Shaping a minibinder against a bacterial peroxiredoxin

The target is a bacterial thioredoxin-dependent peroxiredoxin: MTLKSSKAAAKPAASRPPAPARSTAKPPATRKLTPGSSRTAATAGQSNGNGTSLTAGQIAPDFALPDDRGQLVRLSNYRGRKVVLYFYPEDDTPACTREACAFRDRFGDIQLHGAVILGVSADPVESHRKFKAKYRLNFPLLSDADRKVLRAYDVWQEKTMFGRTYMGVVRSTFIIDETGRIAKVFTKVKVDGHAAEVVATL

The starting minibinder is: GLAEVRREYREGLRYIERIMKKEKINPDDAPELFAKFDEIYIELKKAKEDKRELRRIRRKLRRTMREFRRLVRRTRREMRRLAQ

The two are predicted to dock like this:
Amino acid sequence: MTLKSSKAAAKPAASRPPAPARSTAKPPATRKLTPGSSRTAATAGQSNGNGTSLTAGQIAPDFALPDDRGQLVRLSNYRGRKVVLYFYPEDDTPACTREACAFRDRFGDIQLHGAVILGVSADPVESHRKFKAKYRLNFPLLSDADRKVLRAYDVWQEKTMFGRTYMGVVRSTFIIDETGRIAKVFTKVKVDGHAAEVVATL
Amino acid sequence: GLAEVRREYREGLRYIERIMKKEKINPDDAPELFAKFDEIYIELKKAKEDKRELRRIRRKLRRTMREFRRLVRRTRREMRRLAQ
Repeated sequence: MTLKSSKAAAKPAASRPPAPARSTAKPPATRKLTPGSSRTAATAGQSNGNGTSLTAGQIAPDFALPDDRGQLVRLSNYRGRKVVLYFYPEDDTPACTREACAFRDRFGDIQLHGAVILGVSADPVESHRKFKAKYRLNFPLLSDADRKVLRAYDVWQEKTMFGRTYMGVVRSTFIIDETGRIAKVFTKVKVDGHAAEVVATL
Repeated sequence: GLAEVRREYREGLRYIERIMKKEKINPDDAPELFAKFDEIYIELKKAKEDKRELRRIRRKLRRTMREFRRLVRRTRREMRRLAQ
């Protein structure tokens, strides 16, 4: 199919973004684990996706997404600075809140290393605004409601729990260097200690 | 018997799913705990009507359920602290 080719001259700078996804979708929220219907053996722990296929050295896929104030944030505008770009499943959930608060607490260290930090989820702008206010977060939260950027970074993947499959965000962090190339990938992130790990890598 | 332990397991999972949805707990954030529930499923699938084996599996299930309830309490306390 040639949908992208019919609009290819629009303005792609490097690579084509993936097809847009349904905005605001919270994929884990639409799946249920029902007794009996998923008694097929669930592979312990492995049922999560393998994590992003993107690697260090690649040009980070560009994007423009609204932040928690509705302002458009474009990744390529940060050339000349390192970018900590992290992807999380859903606002105001225990692990995502711990992660965001840990990055908030390290915000000064990130700035001292010449870096900016951006958080991305499929939640709408209004949800990010509330999440940011509730926990006094101090960095932009970007809304990828159609999951286009999540797909471009290959962090929107099939996950399995108790024998049932669903689509979800693989918690991931990318360090993007001053030229816009991926310098480091953290996939299947464990929240504890991660913010310090990221700062140590800057 | 085996049927009773299987029923207790299914009811336990139903409870866990309800609480995880309510508290928005992601299973990926406690993989060791949820792996234990997968282990119990496998054990029950292979189990026979052996009283000794069934008591062991039932004890493991009940211990794992207590671990889940502790996870929920810790999570609630932490969320309150973070919201301050």

All structures and binding outcomes here are computed rather than measured.

The first mutant carries Met79→Ile and Gln84→Arg. Binder Met79 rests against target Thr93, Pro94 and Thr97, while Gln84 makes a backbone hydrogen bond to target Arg136. Is this a better binder than the starting design?

Prediction: No, they are on par, and the starting design stays. Ile79 gives up only target Thr93. Arg84 keeps the hydrogen bond, probably because a backbone interaction asks little of the side chain.

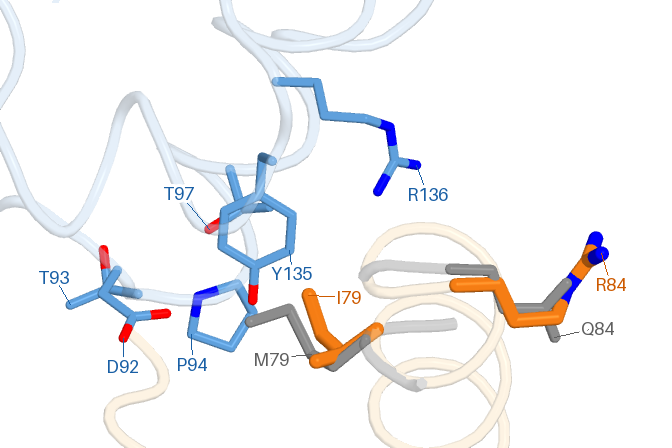
Met79→Ile and Gln84→Arg near target Pro94, Thr97 and Arg136, with old side chains gray, new ones orange and target residues blue. Throughout, dashed lines are the polar contacts of just the one model drawn; the text follows the consensus of the predictions, so the two can differ.

Next come Met20→Arg and Tyr41→Arg. Met20, in the binder's first helix, touches target Met161; Tyr41, in the second, has no stable contact. Does the pair undermine what the design already does well?

Prediction: No, it builds on it, and both substitutions are carried forward. Arg41 lies against target Phe162, although Arg20 finds no lasting partner and binder Lys24 loses its salt bridge to target Glu90. Arginine's flat, charged tip suits aromatic rings, which may explain the gain, but neither substitution is tested alone.

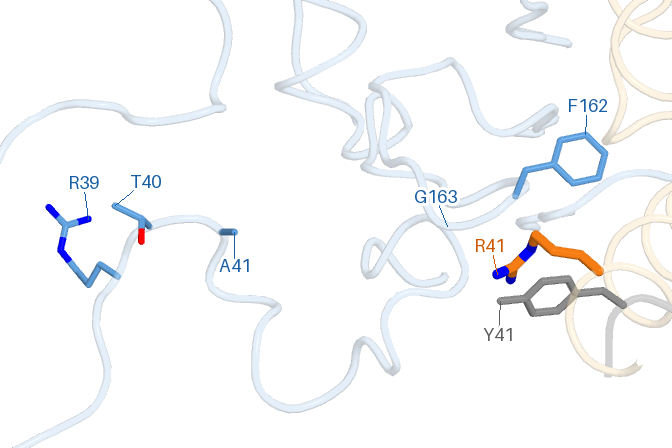
Tyr41→Arg beside target Phe162 and Gly163.

Ile25→Met alters a loop residue that grazes target Pro94, and Arg41→Thr shortens the side chain on target Phe162. Is this an improvement or a regression from the best design so far?

Prediction: A regression. Met25 settles onto target Pro94, but Thr41 hardly reaches Phe162. The lost reach plausibly outweighs the added packing.

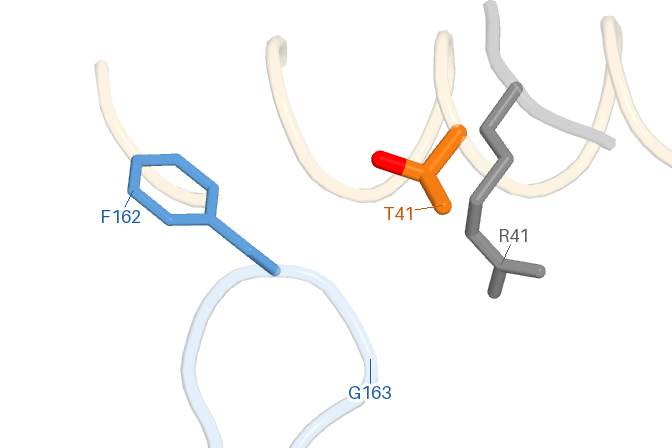
Arg41→Thr near target Phe162 and Gly163.

Binder Lys24 touches target Thr93, and Asp38 touches target Phe162. Do Lys24→Ala and Asp38→Met make a better binder?

Prediction: No, a poorer one. Both replacements keep those partners, so their own contacts do not explain the result. The binder shifts, however, and its Asp29 loses a salt bridge to target Arg171, which may contribute.

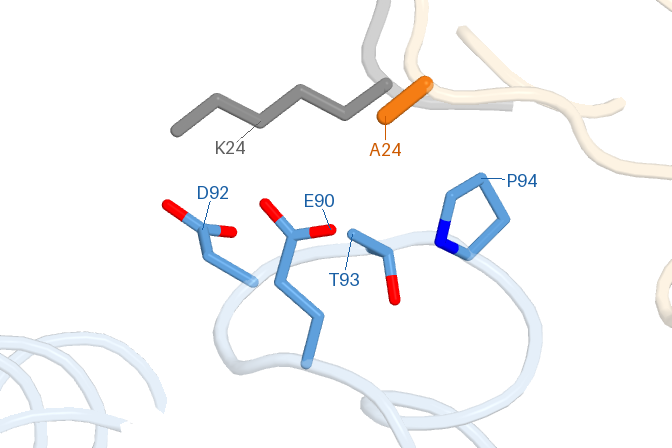
Lys24→Ala near target Glu90, Asp92 and Thr93.

In the third helix, Arg63→Glu changes a residue with no regular partner, while Met79→Arg changes one lying on target Pro94 and Thr97. Does this undermine the best design so far?

Prediction: Yes, severely. Glu63 remains unengaged. Arg79 keeps target Pro94 and hydrogen-bonds to the backbone of target Asp92, but leaves Thr97. Since isoleucine is tolerated here, the spot may prefer a nonpolar side chain, though the charge reversal at 63 could also matter.

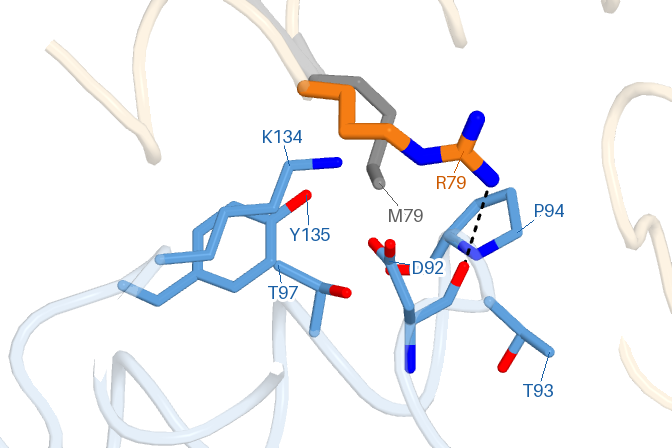
Met79→Arg near target Asp92, Pro94 and Thr97.

Another mutant combines Glu17→Met, Glu23→Asp and Ile40→Val. Glu17 brushes target Phe162, Glu23 brushes target Pro94, and Ile40 has no consistent contact. Is binding improved or set back?

Prediction: Improved, and all three substitutions join the best design so far. Met17 packs against target Phe162, while Asp23 and Val40 behave like their predecessors. In the shifted pose, binder Ile16 also meets Phe162, and Lys24 regains target Glu90 and hydrogen-bonds to the backbone of target Asp91. Binder Asp28 loses its salt bridge to target Lys159. A fuller nonpolar pocket around the phenylalanine is a likely benefit, though the credit belongs to the set.

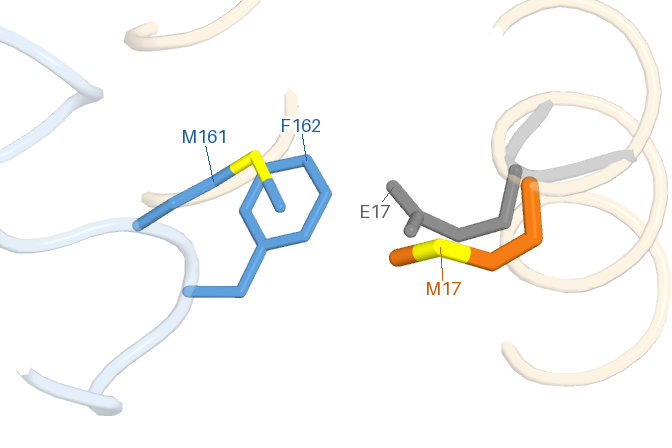
Glu17→Met near target Met161 and Phe162, with the old binder laid onto the new pose.

Binder Ile16 now touches target Phe162, Arg20 reaches target Met161, and Glu39 has no firm contact. Do Ile16→Val, Arg20→Met and Glu39→Lys give a better binder?

Prediction: No, a weaker one. None of the new residues holds a contact, and the pose moves. Shortening the two first-helix side chains probably loosens the fit around target Met161 and Phe162.

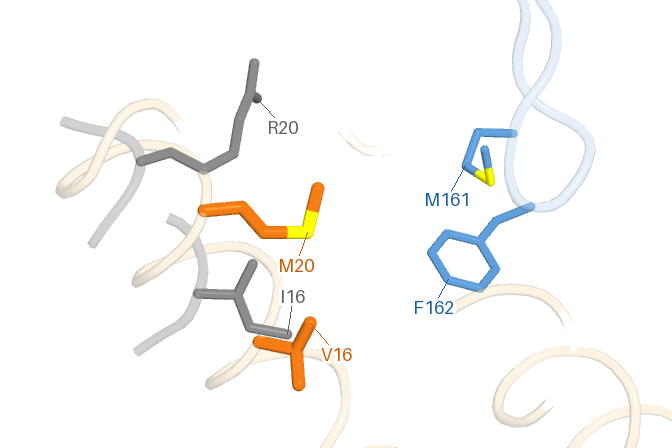
Arg20→Met and Ile16→Val near target Met161 and Phe162.

Phe37→Trp, Asp38→Glu and Arg41→Glu all replace residues touching target Phe162, with Arg41 also hydrogen-bonding to its backbone. Do they undercut the existing fit?

Prediction: Yes, they do. Trp37 stays on the ring, but the glutamates only skim it, and binder Leu13 and Ile16 lose it. Glutamate's side chain cannot donate a hydrogen bond as arginine's does, which may be part of the cost.

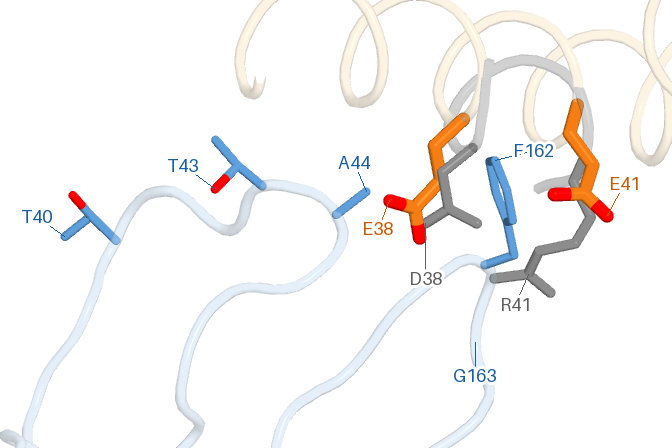
Asp38→Glu and Arg41→Glu near target Ala44, Phe162 and Gly163.

Binder Pro27 sits against target Ala44, Gly45 and Met161. Phe34 covers target Met161 and Phe162, and Phe37 also meets Phe162. Are Pro27→Trp, Phe34→Lys and Phe37→Met a step forward or back?

Prediction: A step back. Trp27 retains only target Met161. Lys34 and Met37 keep the old partners, and Lys34 adds a hydrogen bond to the backbone of target Thr160. The pose shifts, and that bond perhaps cannot repay the loss of a compact proline and two aromatic rings.

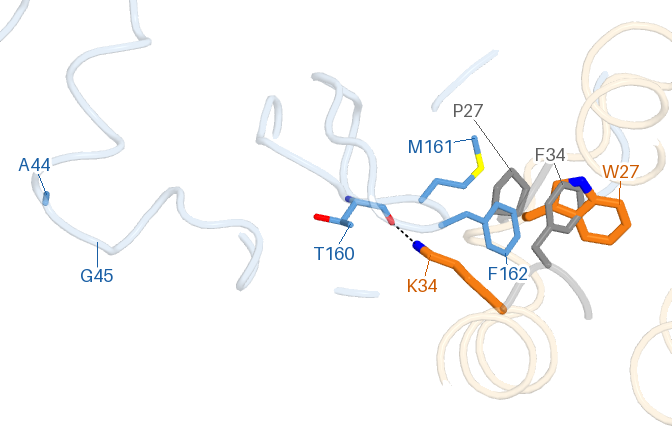
Phe34→Lys and Pro27→Trp near target Thr160, Met161 and Phe162.

Lys24→Ile removes the lysine that bonds to target Glu90 and Asp91 and lies along Asp92 and Thr93. Pro27→Tyr replaces the proline on target Ala44, Gly45 and Met161. Does the pair undermine binding?

Prediction: Yes, greatly. Ile24 merely grazes target Pro94, and Tyr27 trades target Met161 for Gln46. The binder moves, bringing its Asp23 close to target Glu90. An attraction thus gives way to a likely repulsion between acids.

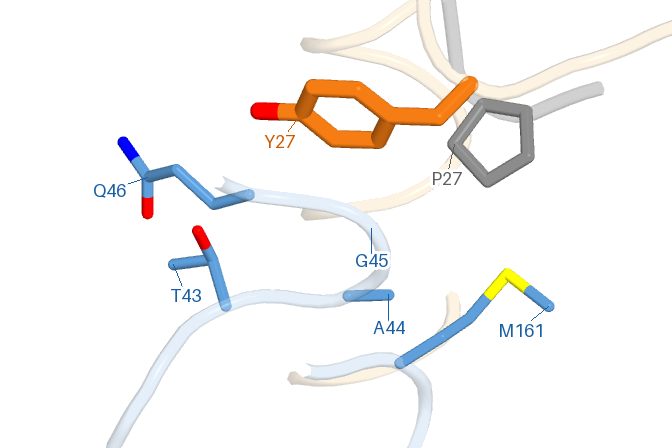
Pro27→Tyr near target Ala44, Gly45, Gln46 and Met161.

Binder Asp23 skims target Pro94, Asp28 forms a salt bridge with target Arg171, and Phe34 spans target Met161 and Phe162. Is a mutant with Asp23→Leu, Asp28→Met and Phe34→Leu the better binder?

Prediction: No, it is far poorer. Leu23 finds no stable partner, Met28 lies against target Gly45 and Gln46, and Leu34 keeps only Phe162. The missing salt bridge and thinner packing probably both count as the pose changes.

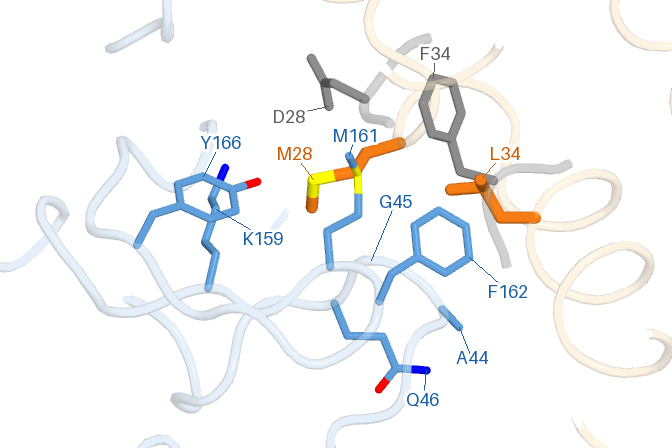
Asp28→Met and Phe34→Leu near target Gly45, Gln46, Met161 and Phe162.

Now consider Leu13→Met, Asp29→Leu and Gln84→His. Leu13 touches target Phe162, Asp29 touches target Pro94 and bonds to the Ala95 backbone, and Gln84 bonds to target Arg136. Is this an improvement or a regression?

Prediction: Neither; it performs on par and is not kept. Met13 loses target Phe162 and His84 scarcely meets Arg136, but Leu29 nestles against target Pro94 and Ala95. That nonpolar contact may offset the losses.

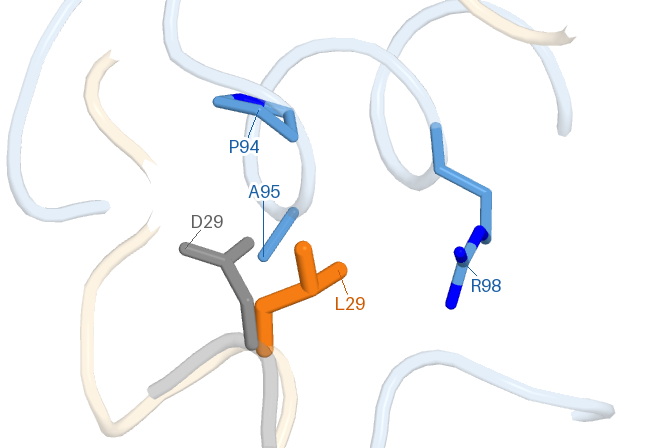
Asp29→Leu near target Pro94, Ala95 and Arg98, with the old binder laid onto the new pose.

Pro31→Ala, Asp38→Asn and Arg41→Ile all fall in the second helix. Pro31 lightly touches target Ala44 and Gln46, while the other two engage target Phe162. Do these substitutions undermine the best design so far?

Prediction: Yes, by a wide margin. Ala31 and Ile41 hold no contact, and Asn38 only brushes the ring. The pose shifts, and binder Ile16 and Met17 also come off it, suggesting that the two helices depend on each other to enclose it.

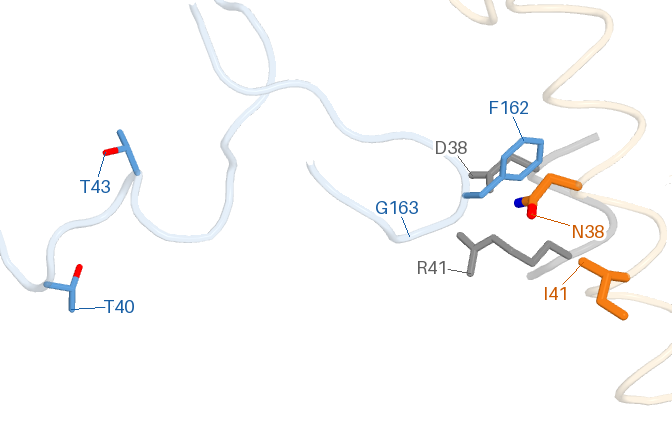
Asp38→Asn and Arg41→Ile near target Phe162 and Gly163.

Neither Arg6 nor Ile42 of the binder touches the target consistently. Do Arg6→Lys and Ile42→Lys make a better binder?

Prediction: No, the designs are about level, and the best design so far stays. The pose moves, but neither lysine engages the target, which probably explains the tolerance.

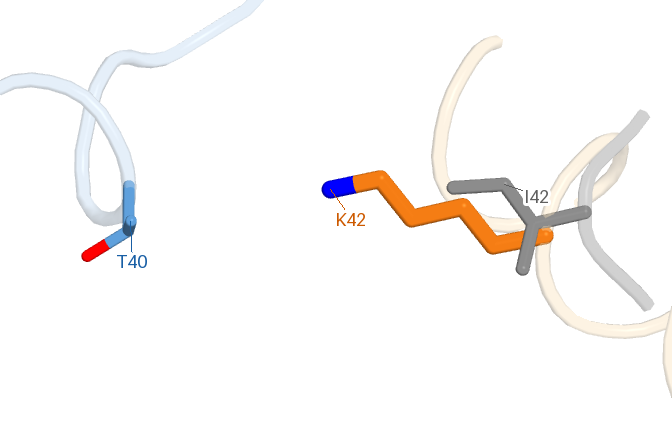
Ile42→Lys near target Thr40.

Arg41→Tyr restores the original residue in place of the arginine on target Phe162, while Glu53→Leu changes a third-helix position with no lasting contact. Does this erode binding?

Prediction: Yes, sharply. Neither new residue holds the target, and in the altered pose binder Lys24 loses its bond to target Asp91. Losing arginine's packing and hydrogen bond is the likeliest cause, although an effect of Leu53 cannot be excluded.

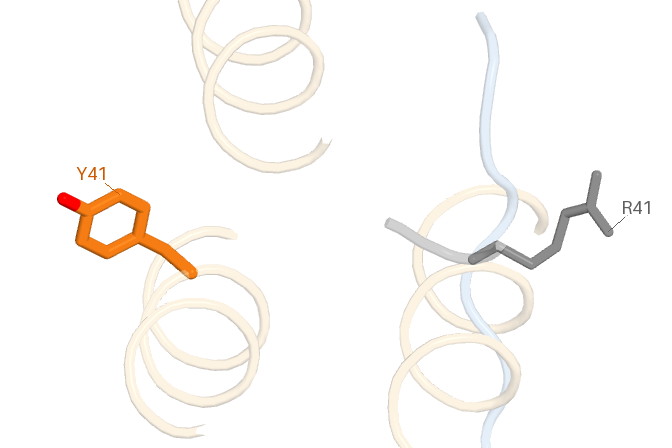
Arg41→Tyr, with the old binder laid onto the new pose and no target residue close enough to draw.

Binder Asp29 meets target Pro94 and Ala95, Arg41 holds target Phe162, and Thr75 rests on target Pro94. Are Asp29→Trp, Arg41→Phe and Thr75→Asn an improvement or a regression?

Prediction: A large regression. Trp29 and Asn75 keep target Pro94, but the hydrogen bond to Ala95 disappears. Phe41 has no stable contact, and binder Leu13, Ile16 and Met17 slip off target Phe162. An aromatic ring again seems a poor stand-in for arginine.

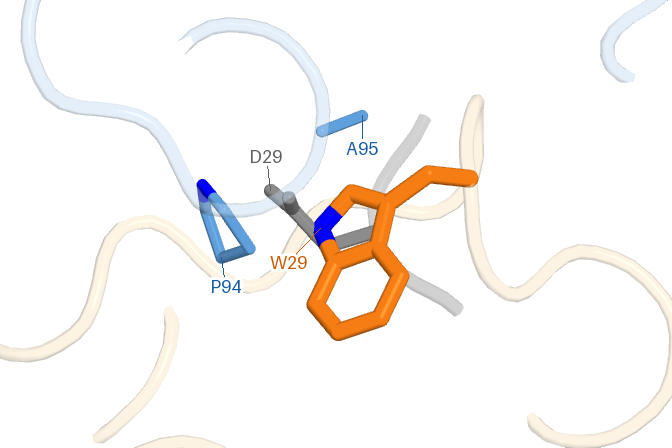
Asp29→Trp beside target Pro94 and Ala95.

Binder Arg20 leans on target Met161, and Pro31 grazes target Ala44 and Gln46. Does combining Arg20→Val with Pro31→Ala give a better binder?

Prediction: No, a poorer one. Neither replacement keeps a contact, and as the binder shifts, its Ile16 leaves target Phe162 and Lys24 loses target Asp91 and Asp92. Valine may lack the reach, and removing proline may loosen the neighbouring loop.

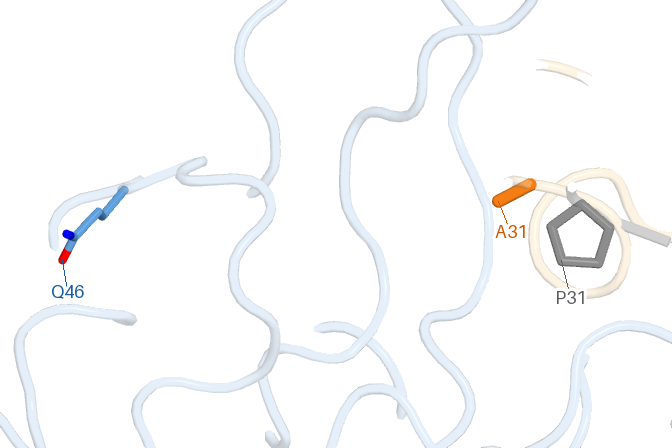
Pro31→Ala near target Gln46.

The best design overall carries Glu17→Met, Met20→Arg, Glu23→Asp, Ile40→Val and Tyr41→Arg, and is predicted to bind far better than the start, with a confidently modelled interface.

Its sequence is: GLAEVRREYREGLRYIMRIRKKDKINPDDAPELFAKFDEVRIELKKAKEDKRELRRIRRKLRRTMREFRRLVRRTRREMRRLAQ

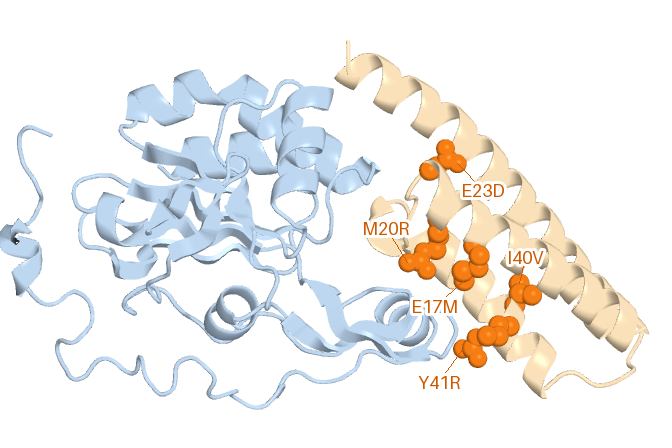
The final complex, with the target pale blue, the binder pale orange and side chains that differ from the start as orange spheres.

The predictions favor a binder that surrounds target Phe162 with nonpolar side chains, here Leu13, Ile16, Met17, Phe34 and Phe37, with Asp38 alongside. Arginine at binder position 41 adds both packing and a hydrogen bond to the target backbone. Every mutant replacing it fares worse, though each carries other substitutions too. Next door, target Met161 is covered by the binder's long Arg20, compact Pro27 and aromatic Phe34.

In the binder's loop, the predictions favor complementary charges: Lys24 for target Glu90, and Asp28 for target Arg171. Along the third helix, Glu78 pairs with target Arg98, while Thr75 and the nonpolar Met79, Leu82 and Ala83 cover target Pro94, Thr97, Cys101 and Tyr135. Binder positions 6, 42 and 84 appear more forgiving, and leucine seems acceptable at 29. The changes to avoid are shortening side chains around target Met161 and Phe162, removing the charges at binder positions 24 and 28, and putting arginine at 79.